The target was a peptidase S9 prolyl oligopeptidase catalytic domain-containing protein from Pseudomonadota, possibly a single domain of it: MWGVSLGGYYAPRATAYERRIRACIALSGPFEWKEIWGTLPLLTREAFRVRSHCISEADALKNAASLSMKDAAVKIACPIFIVTGREDRLVPASHAERLAKAVSGPVELLIVEDGGHNANNRPYRYRSRTADWLAGQLGLPRI

The starting design was a 65-residue minibinder: MERSLADFLGRLDAGIVLPDGTIYVLSESAEDGQAIYDALKRLAPDLKVKVFRNPEDFFEEIRRN

Predicted structure:
């Protein structure tokens, strides 16, 4: 319904403010929602408007403009693995690059060169890397 | 050569690891969520894994714990 990864934004944001979180994986999350608003499909903007209980698109934009990792990213001190597709037409890969640059802790950024949003068209380009990373965070053998 | 475990992980939207090693996984596809759960339990049977399909439930569980 949304078309844009809510988990890719909210998991890093939760990690910034919930200190007990020890590691985070996030796919294709916007760094700054207002920057992508004008390029989102009409159905995606309408879905945001409805879920945020806004009467107008202008109100929906105001709500979306408040969704930013600008102040939160620096608070992320635990390891984070960020995945994005180079060809992501919904959330440009620069958003993942900005997040990776802004976090305070260890960061790994995987850009799938021929991948779209959430790299869903190229699942084998990132799954082994994310699995190995996760195993490392859990103290398990590499796979 | 051993098959990559990534072939069985399914699509992950987000994941976090808690201090006791518990993993919360968000996957809005029930099929992909089950695949991730099965792969993680196969890798480490004692691993505590909770899978969420709904982002709001995922964030509420993080806040509560």
């Amino acid at each position: 319904m949304w078309g844009v990864s809510l988990g890719g934004y909210y998991a890093p944001r939760a990690t910034a403010y919930e200190r007990r979180i020890r590691a985070c994986i996030a796919l294709s999350g916007p760094f700054e929602w207002k920057e992508i608003w004008g390029t989102l499909p009409l159905l995606t903007r309408e879905a945001f408007r409805v879920r945020s209980h806004c009467i107008s698109e202008a109100d929906a934009l105001k709500n979306a403009a408040s969704l930013s990792m600008k102040d939160a990213a620096v608070k992320i001190a635990c390891p984070i693995f960020i995945v994005t597709g180079r060809e992501d037409r919904l959330v440009p890969a620069s958003h993942a690059e900005r997040l990776a640059k802004a976090v305070s802790g260890p960061v790994e950024l995987l850009i799938v060169e021929d991948g779209g949003h959430n790299a869903n068209n190229r699942p084998y380009r990132y799954r082994s890397r994310t699995a190995d990373w996760l195993a490392g965070q859990l103290g398990l053998p590499r796979i | 050569m051993e098959r990559s475990l990534a072939d069985f992980l399914g699509r992950l939207d987000a994941g976090i690891v808690l201090p006791d090693g518990t993993i919360y996984v968000l996957s809005e596809s029930a099929e992909d969520g089950q695949a991730i759960y099965d792969a993680l339990k196969r890798l480490a049977p004692d691993l505590k894994v909770k899978v969420f399909r709904n982002p709001e439930d995922f964030f509420e569980e993080i806040r509560r714990n």

The site centred on an exposed strand of the target, R22 to L27, with which the binder's first strand paired through backbone hydrogen bonds from D13, G15 and V17. On one side, the binder's first helix lay against target R127 and A131, and binder I23, L43 and L47 covered target L138 and L140. On the other, the binder's third helix followed the target helix bearing L6, Y10 and A14 and ended near target R20. All structures and binding outcomes here were computed, and none was measured. Each step was made on the best design so far, the incumbent, and compared with it.

The first step combined L5F and R11E and gave a poorer predicted binder. Both lay in the binder's first helix, where L5 had rested against target I143 and R11 against target N120. The variant could not be placed reliably on the target, and this step alone could not separate the larger ring from the charge reversal. Neither was kept.

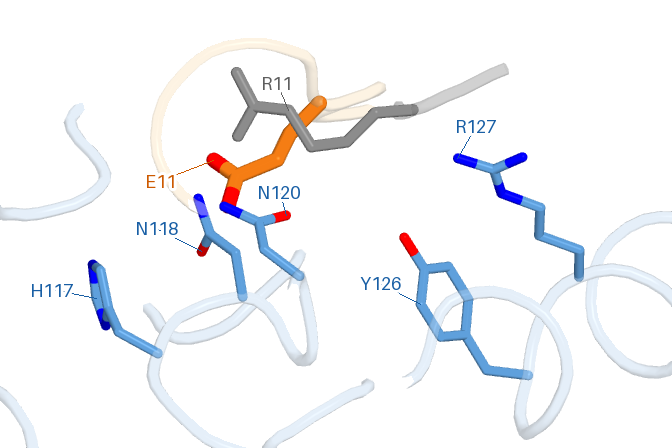
Binder R11E near target N120, Y126 and R127, with the variant laid onto the earlier pose, the old side chain gray, the new one orange and target residues blue. These views use one predicted model apiece and draw its polar contacts as dashes; the text follows the consensus of the predictions, so the two can differ.

I16D with L18R made a much poorer predicted binder and was dropped. In the pairing strand, I16 had nestled against target I21 and C24, while L18 only grazed target R20, I21 and R22. No dependable pose emerged. Burying an aspartate in a nonpolar patch is costly, and an arginine could be repelled by the target's own, so either might have been responsible.

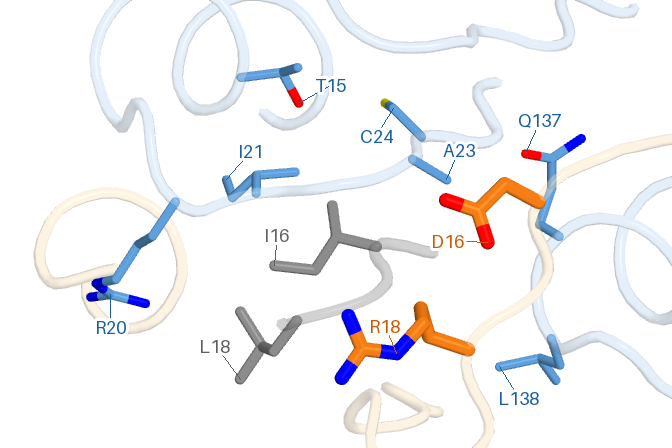
Binder I16D and L18R, laid onto the earlier pose, near target R20, I21 and C24.

L18V alone also yielded a poorer predicted binder. Although the leucine's contact with target R20 to R22 had been marginal, the valine variant had no convincing placement. Perhaps a shorter side chain, branched next to the backbone, fitted this end of the strand less well. The leucine stayed.

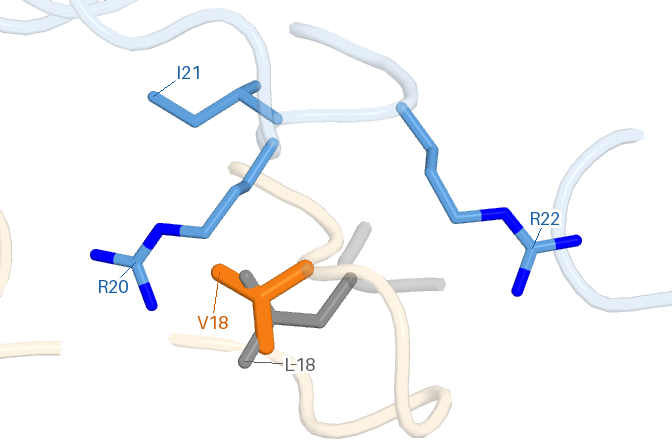
Binder L18V beside target R20, I21 and R22.

With R11E by itself, the design was again a poorer predicted binder, and the arginine was retained. The modelled pose became uncertain, showing that this substitution could do harm without L5F. The old contact with target N120 did little to explain why.

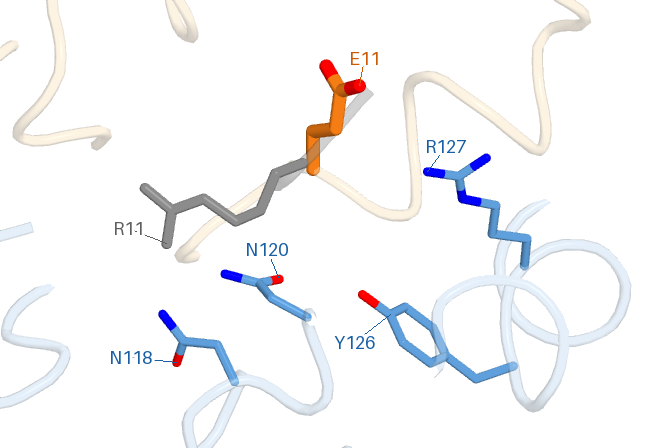
Binder R11E near target N118, N120 and R127.

P19E produced a better predicted binder and became the incumbent. The proline, in the loop after the binder's first strand, had simply leaned on target R20. Glutamate preserved that contact and added a backbone-to-backbone hydrogen bond with R20, while binder L18 settled against target I21 and made a backbone hydrogen bond to target R22. Proline has no amide hydrogen and restricts the backbone, so its removal probably let the strand pairing run further.

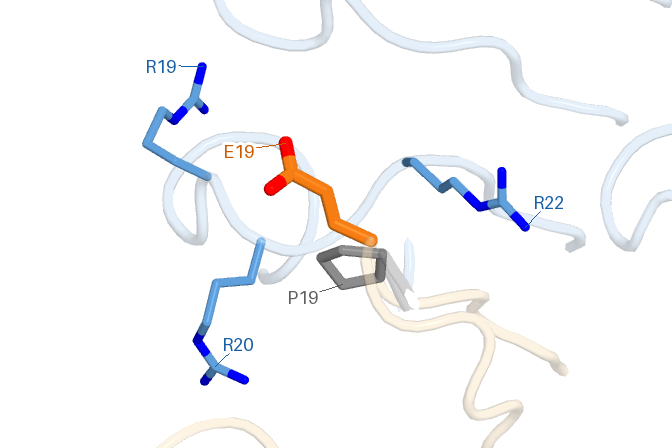
Binder P19E with target R19, R20 and R22.

Next came R11G with A14M, and the result was a much poorer predicted binder. Binder R11 had by now only brushed target R127, whereas binder A14 sat against target G7. The variant lacked a trustworthy pose and was discarded. Glycine may have loosened the end of the helix, or methionine may have crowded a space suited to a methyl group.

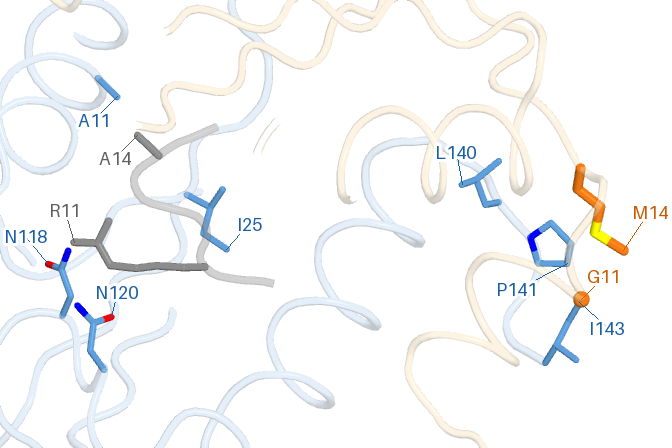
Binder R11G and A14M, laid onto the earlier pose, near target A11, I25 and N120.

G15I left predicted binding about the same. The backbone hydrogen bond to target I25 survived, and the new side chain met target I25 and L134. Binder L12 also reached target L27, and binder I16 reached target A11, but binder I23 lost its contact with L134. The gains and the loss may have cancelled, and glycine remained.

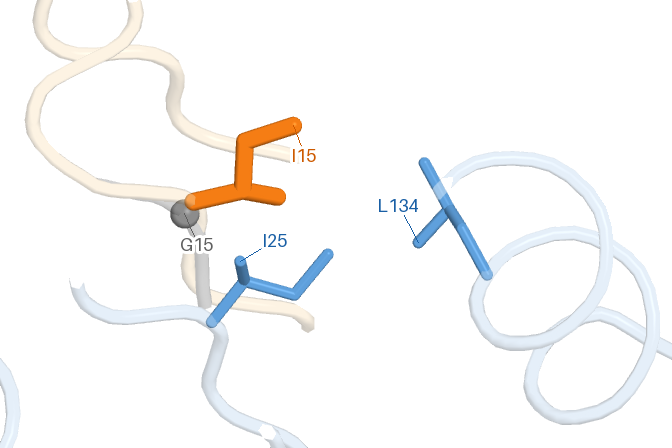
Binder G15I with target I25 and L134.

L9M gave a better predicted binder and was carried forward. From the binder's first helix, leucine had engaged target A131 alone; methionine lay along target R127, T130, A131 and L134. Its longer, flexible, nonpolar side chain apparently followed the face of that helix more closely.

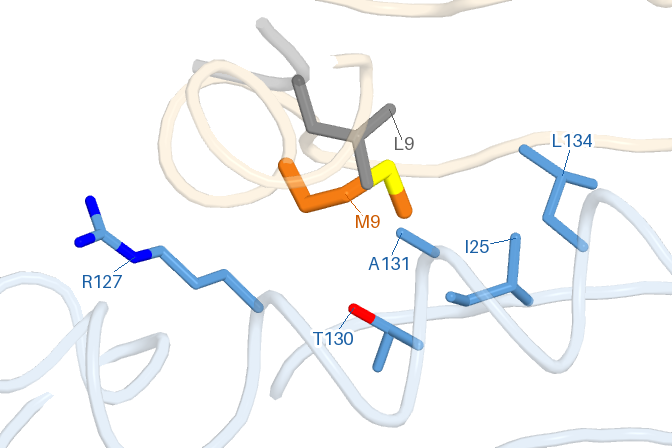
Binder L9M against target R127, T130, A131 and L134.

The step pairing D13Q with F59E also made a better predicted binder, and both joined the incumbent. At the start of the pairing strand, glutamine held on to the backbone bond with target L27 and exchanged aspartate's hydrogen bond to target N118 for one to the backbone of target G7. An amide side chain can donate such a bond, which a carboxylate cannot. In the third helix, F59 had touched target Y10 and A14, and glutamate retained only Y10. The new hydrogen bond was an appealing explanation, but neither substitution was tested alone.

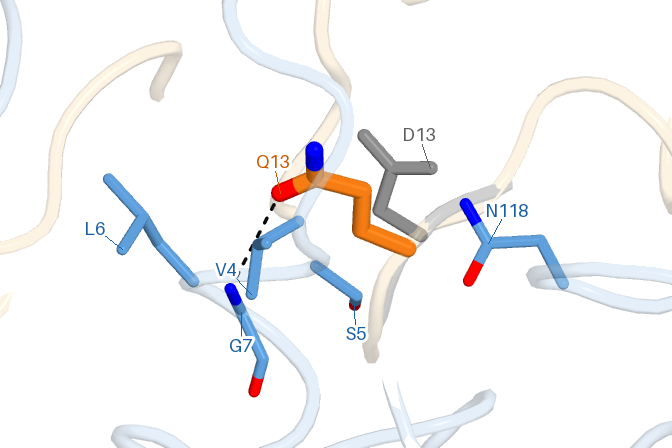
Binder D13Q with target S5, G7 and N118.

S4V was a poorer predicted binder and was set aside. The serine, early in the first helix, had only skimmed target I143, and valine made no persistent contact with the target. So faint a contact hardly accounted for the result; valine's weak preference for helices may have mattered.

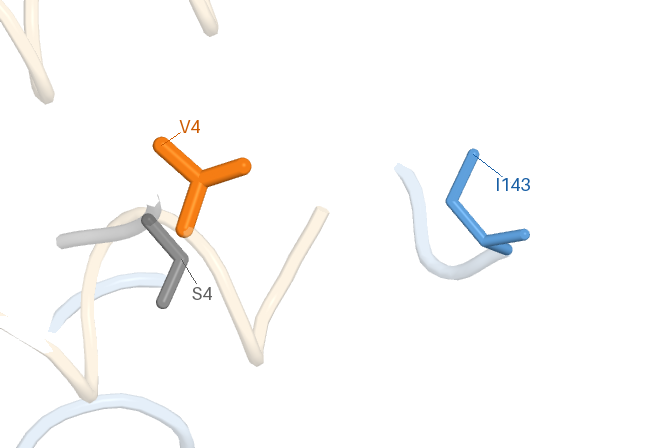
Binder S4V near target I143.

L43F, too, resulted in a poorer predicted binder. Leucine in the binder's second helix had rested on target L140, and phenylalanine touched both L140 and I143. The wider contact did not explain the decline, though a rigid ring may have been awkward to accommodate. Leucine was kept.

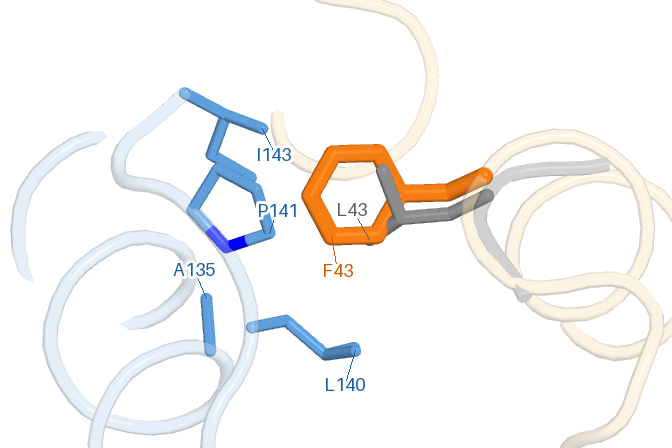
Binder L43F with target L140 and I143.

D7Q made no appreciable difference to predicted binding and was not adopted. Both side chains made only glancing contact with target R127 from the first helix, suggesting that the negative charge contributed little at that stage.

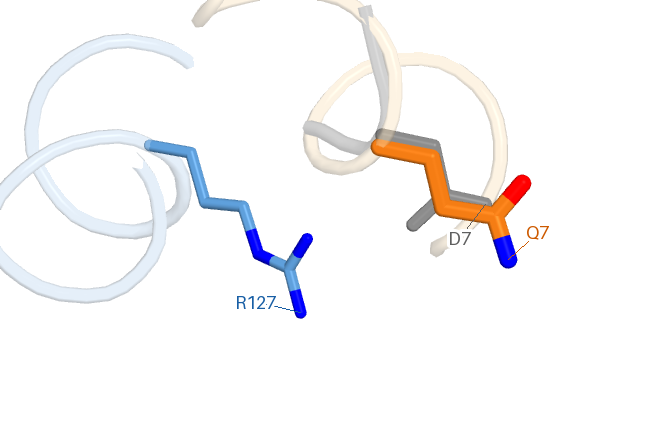
Binder D7Q near target R127.

With I62L the design became a better predicted binder and the new incumbent. This third-helix position retained its backbone hydrogen bond to target R20 and lost its contact with target E18, while binder L18 came to rest against R20. Leucine suits a helix better than isoleucine does, and its shape may have let the neighbouring residues settle, so the benefit could have been indirect.

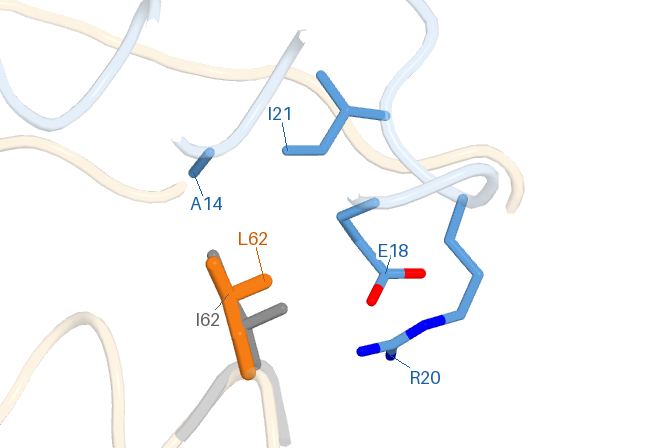
Binder I62L with target E18, R20 and I21.

E19Q gave a comparable predicted binder, and glutamate stayed. Glutamine maintained the backbone bond and packing with target R20, adding a hydrogen bond to the backbone of target R19 and contact with target R22. Since the neutral residue served as well, the earlier gain here more likely came from replacing proline than from attracting the target's arginines.

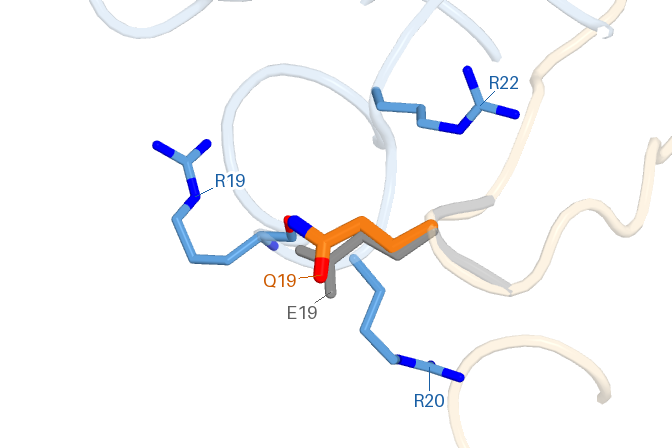
Binder E19Q with target R19, R20 and R22.

After E2K, predicted binding was essentially unchanged. Neither residue, at the start of the first helix, made lasting contact with the target, which would explain why reversing the charge mattered so little. It was not taken forward.

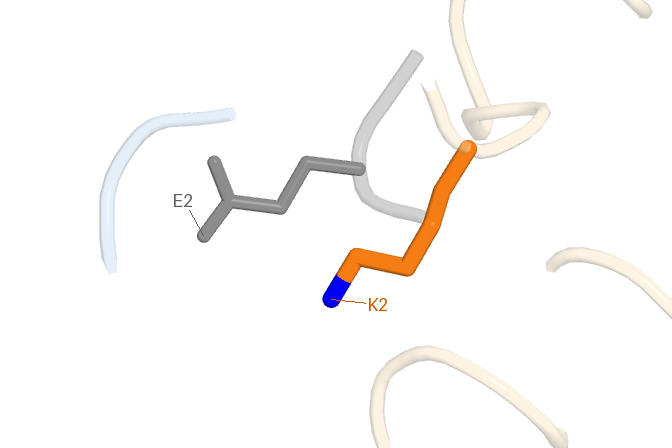
Binder E2K, with the old binder laid onto the new pose and no target residue close enough to draw.

L18M was neither a better nor a poorer predicted binder, so the incumbent stood. Methionine still lay against target R20 and I21, although the backbone bond to target R22 disappeared, as did the contact of binder L12 with target I25. Taken with the valine result, this suggested a preference for a longer nonpolar side chain without branching next to the backbone.

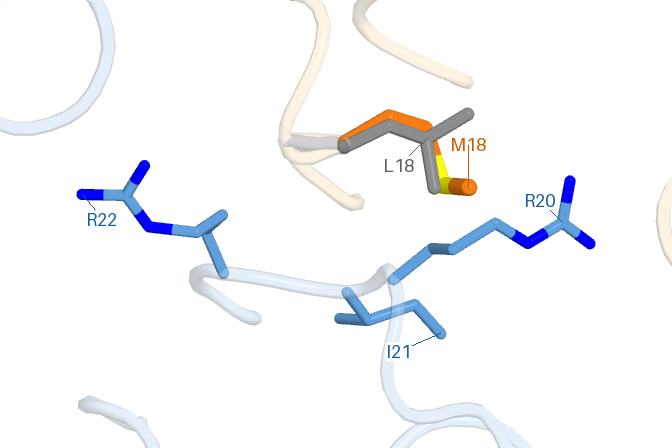
Binder L18M with target R20, I21 and R22.

L43K likewise gave a similar predicted binder and was not retained. Leucine by then touched target L140 and I143; lysine kept L140, gave up I143 and hydrogen-bonded to the backbone of target P141. Its flexible hydrocarbon stem could presumably stand in for leucine where the phenylalanine ring had not.

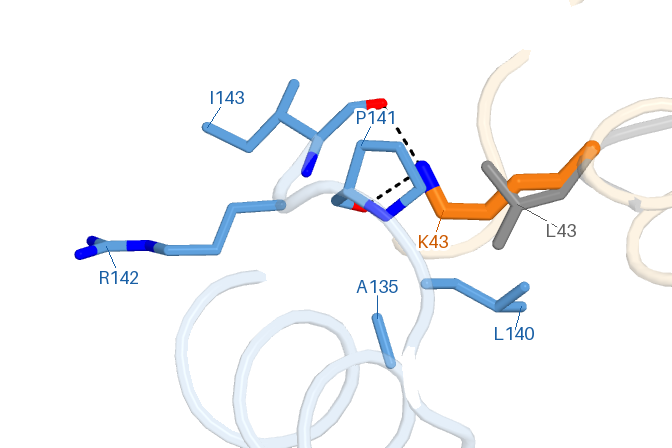
Binder L43K with target L140, P141 and I143.

The best design overall carried L9M, D13Q, P19E, F59E and I62L, and was a far better predicted binder than the start, with a confidently modelled interface: MERSLADFMGRLQAGIVLEDGTIYVLSESAEDGQAIYDALKRLAPDLKVKVFRNPEDFEEELRRN

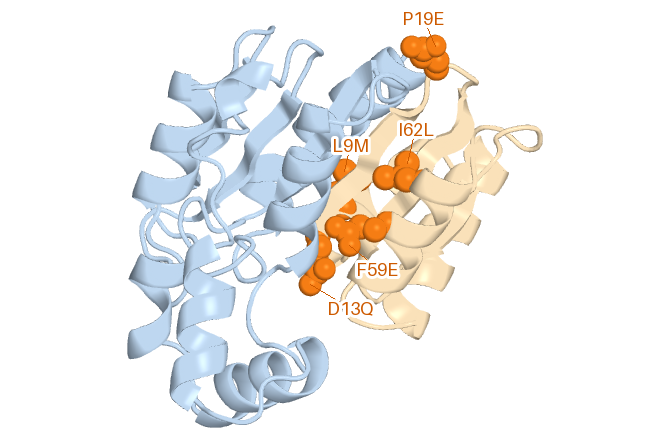
The final complex, with the target pale blue, the binder pale orange and side chains that differ from the start shown as orange spheres.

For this target, the predictions favored a binder strand at positions 13 to 19 paired through its backbone with target R20 to L27, ending in glutamate or glutamine instead of proline. Along it, the best design held a small A14 against target G7, nonpolar I16 against target I21 and C24, and V17 against target A23 and L138. Leucine or methionine suited position 18, and position 15 accepted glycine or isoleucine. Glutamine at 13, bonded to target G7, was favored in company with glutamate at 59.

Around the strand, the predictions favored methionine at 9 along the target's R127 to L134 helix, arginine over glutamate at 11, leucine at 62 near target R20, and leucine or lysine at 43 beside target L140. Binder I23 and L47 covered target L138, and the final model showed salt bridges from binder D7 to target R127 and from binder E56 to target R51, though the first had seemed dispensable earlier and the second was never tested. The predictions argued against valine at 4 or 18, phenylalanine at 43 and, most strongly, the pairs I16D with L18R and R11G with A14M. Additional contacts alone did not reliably make a better predicted binder.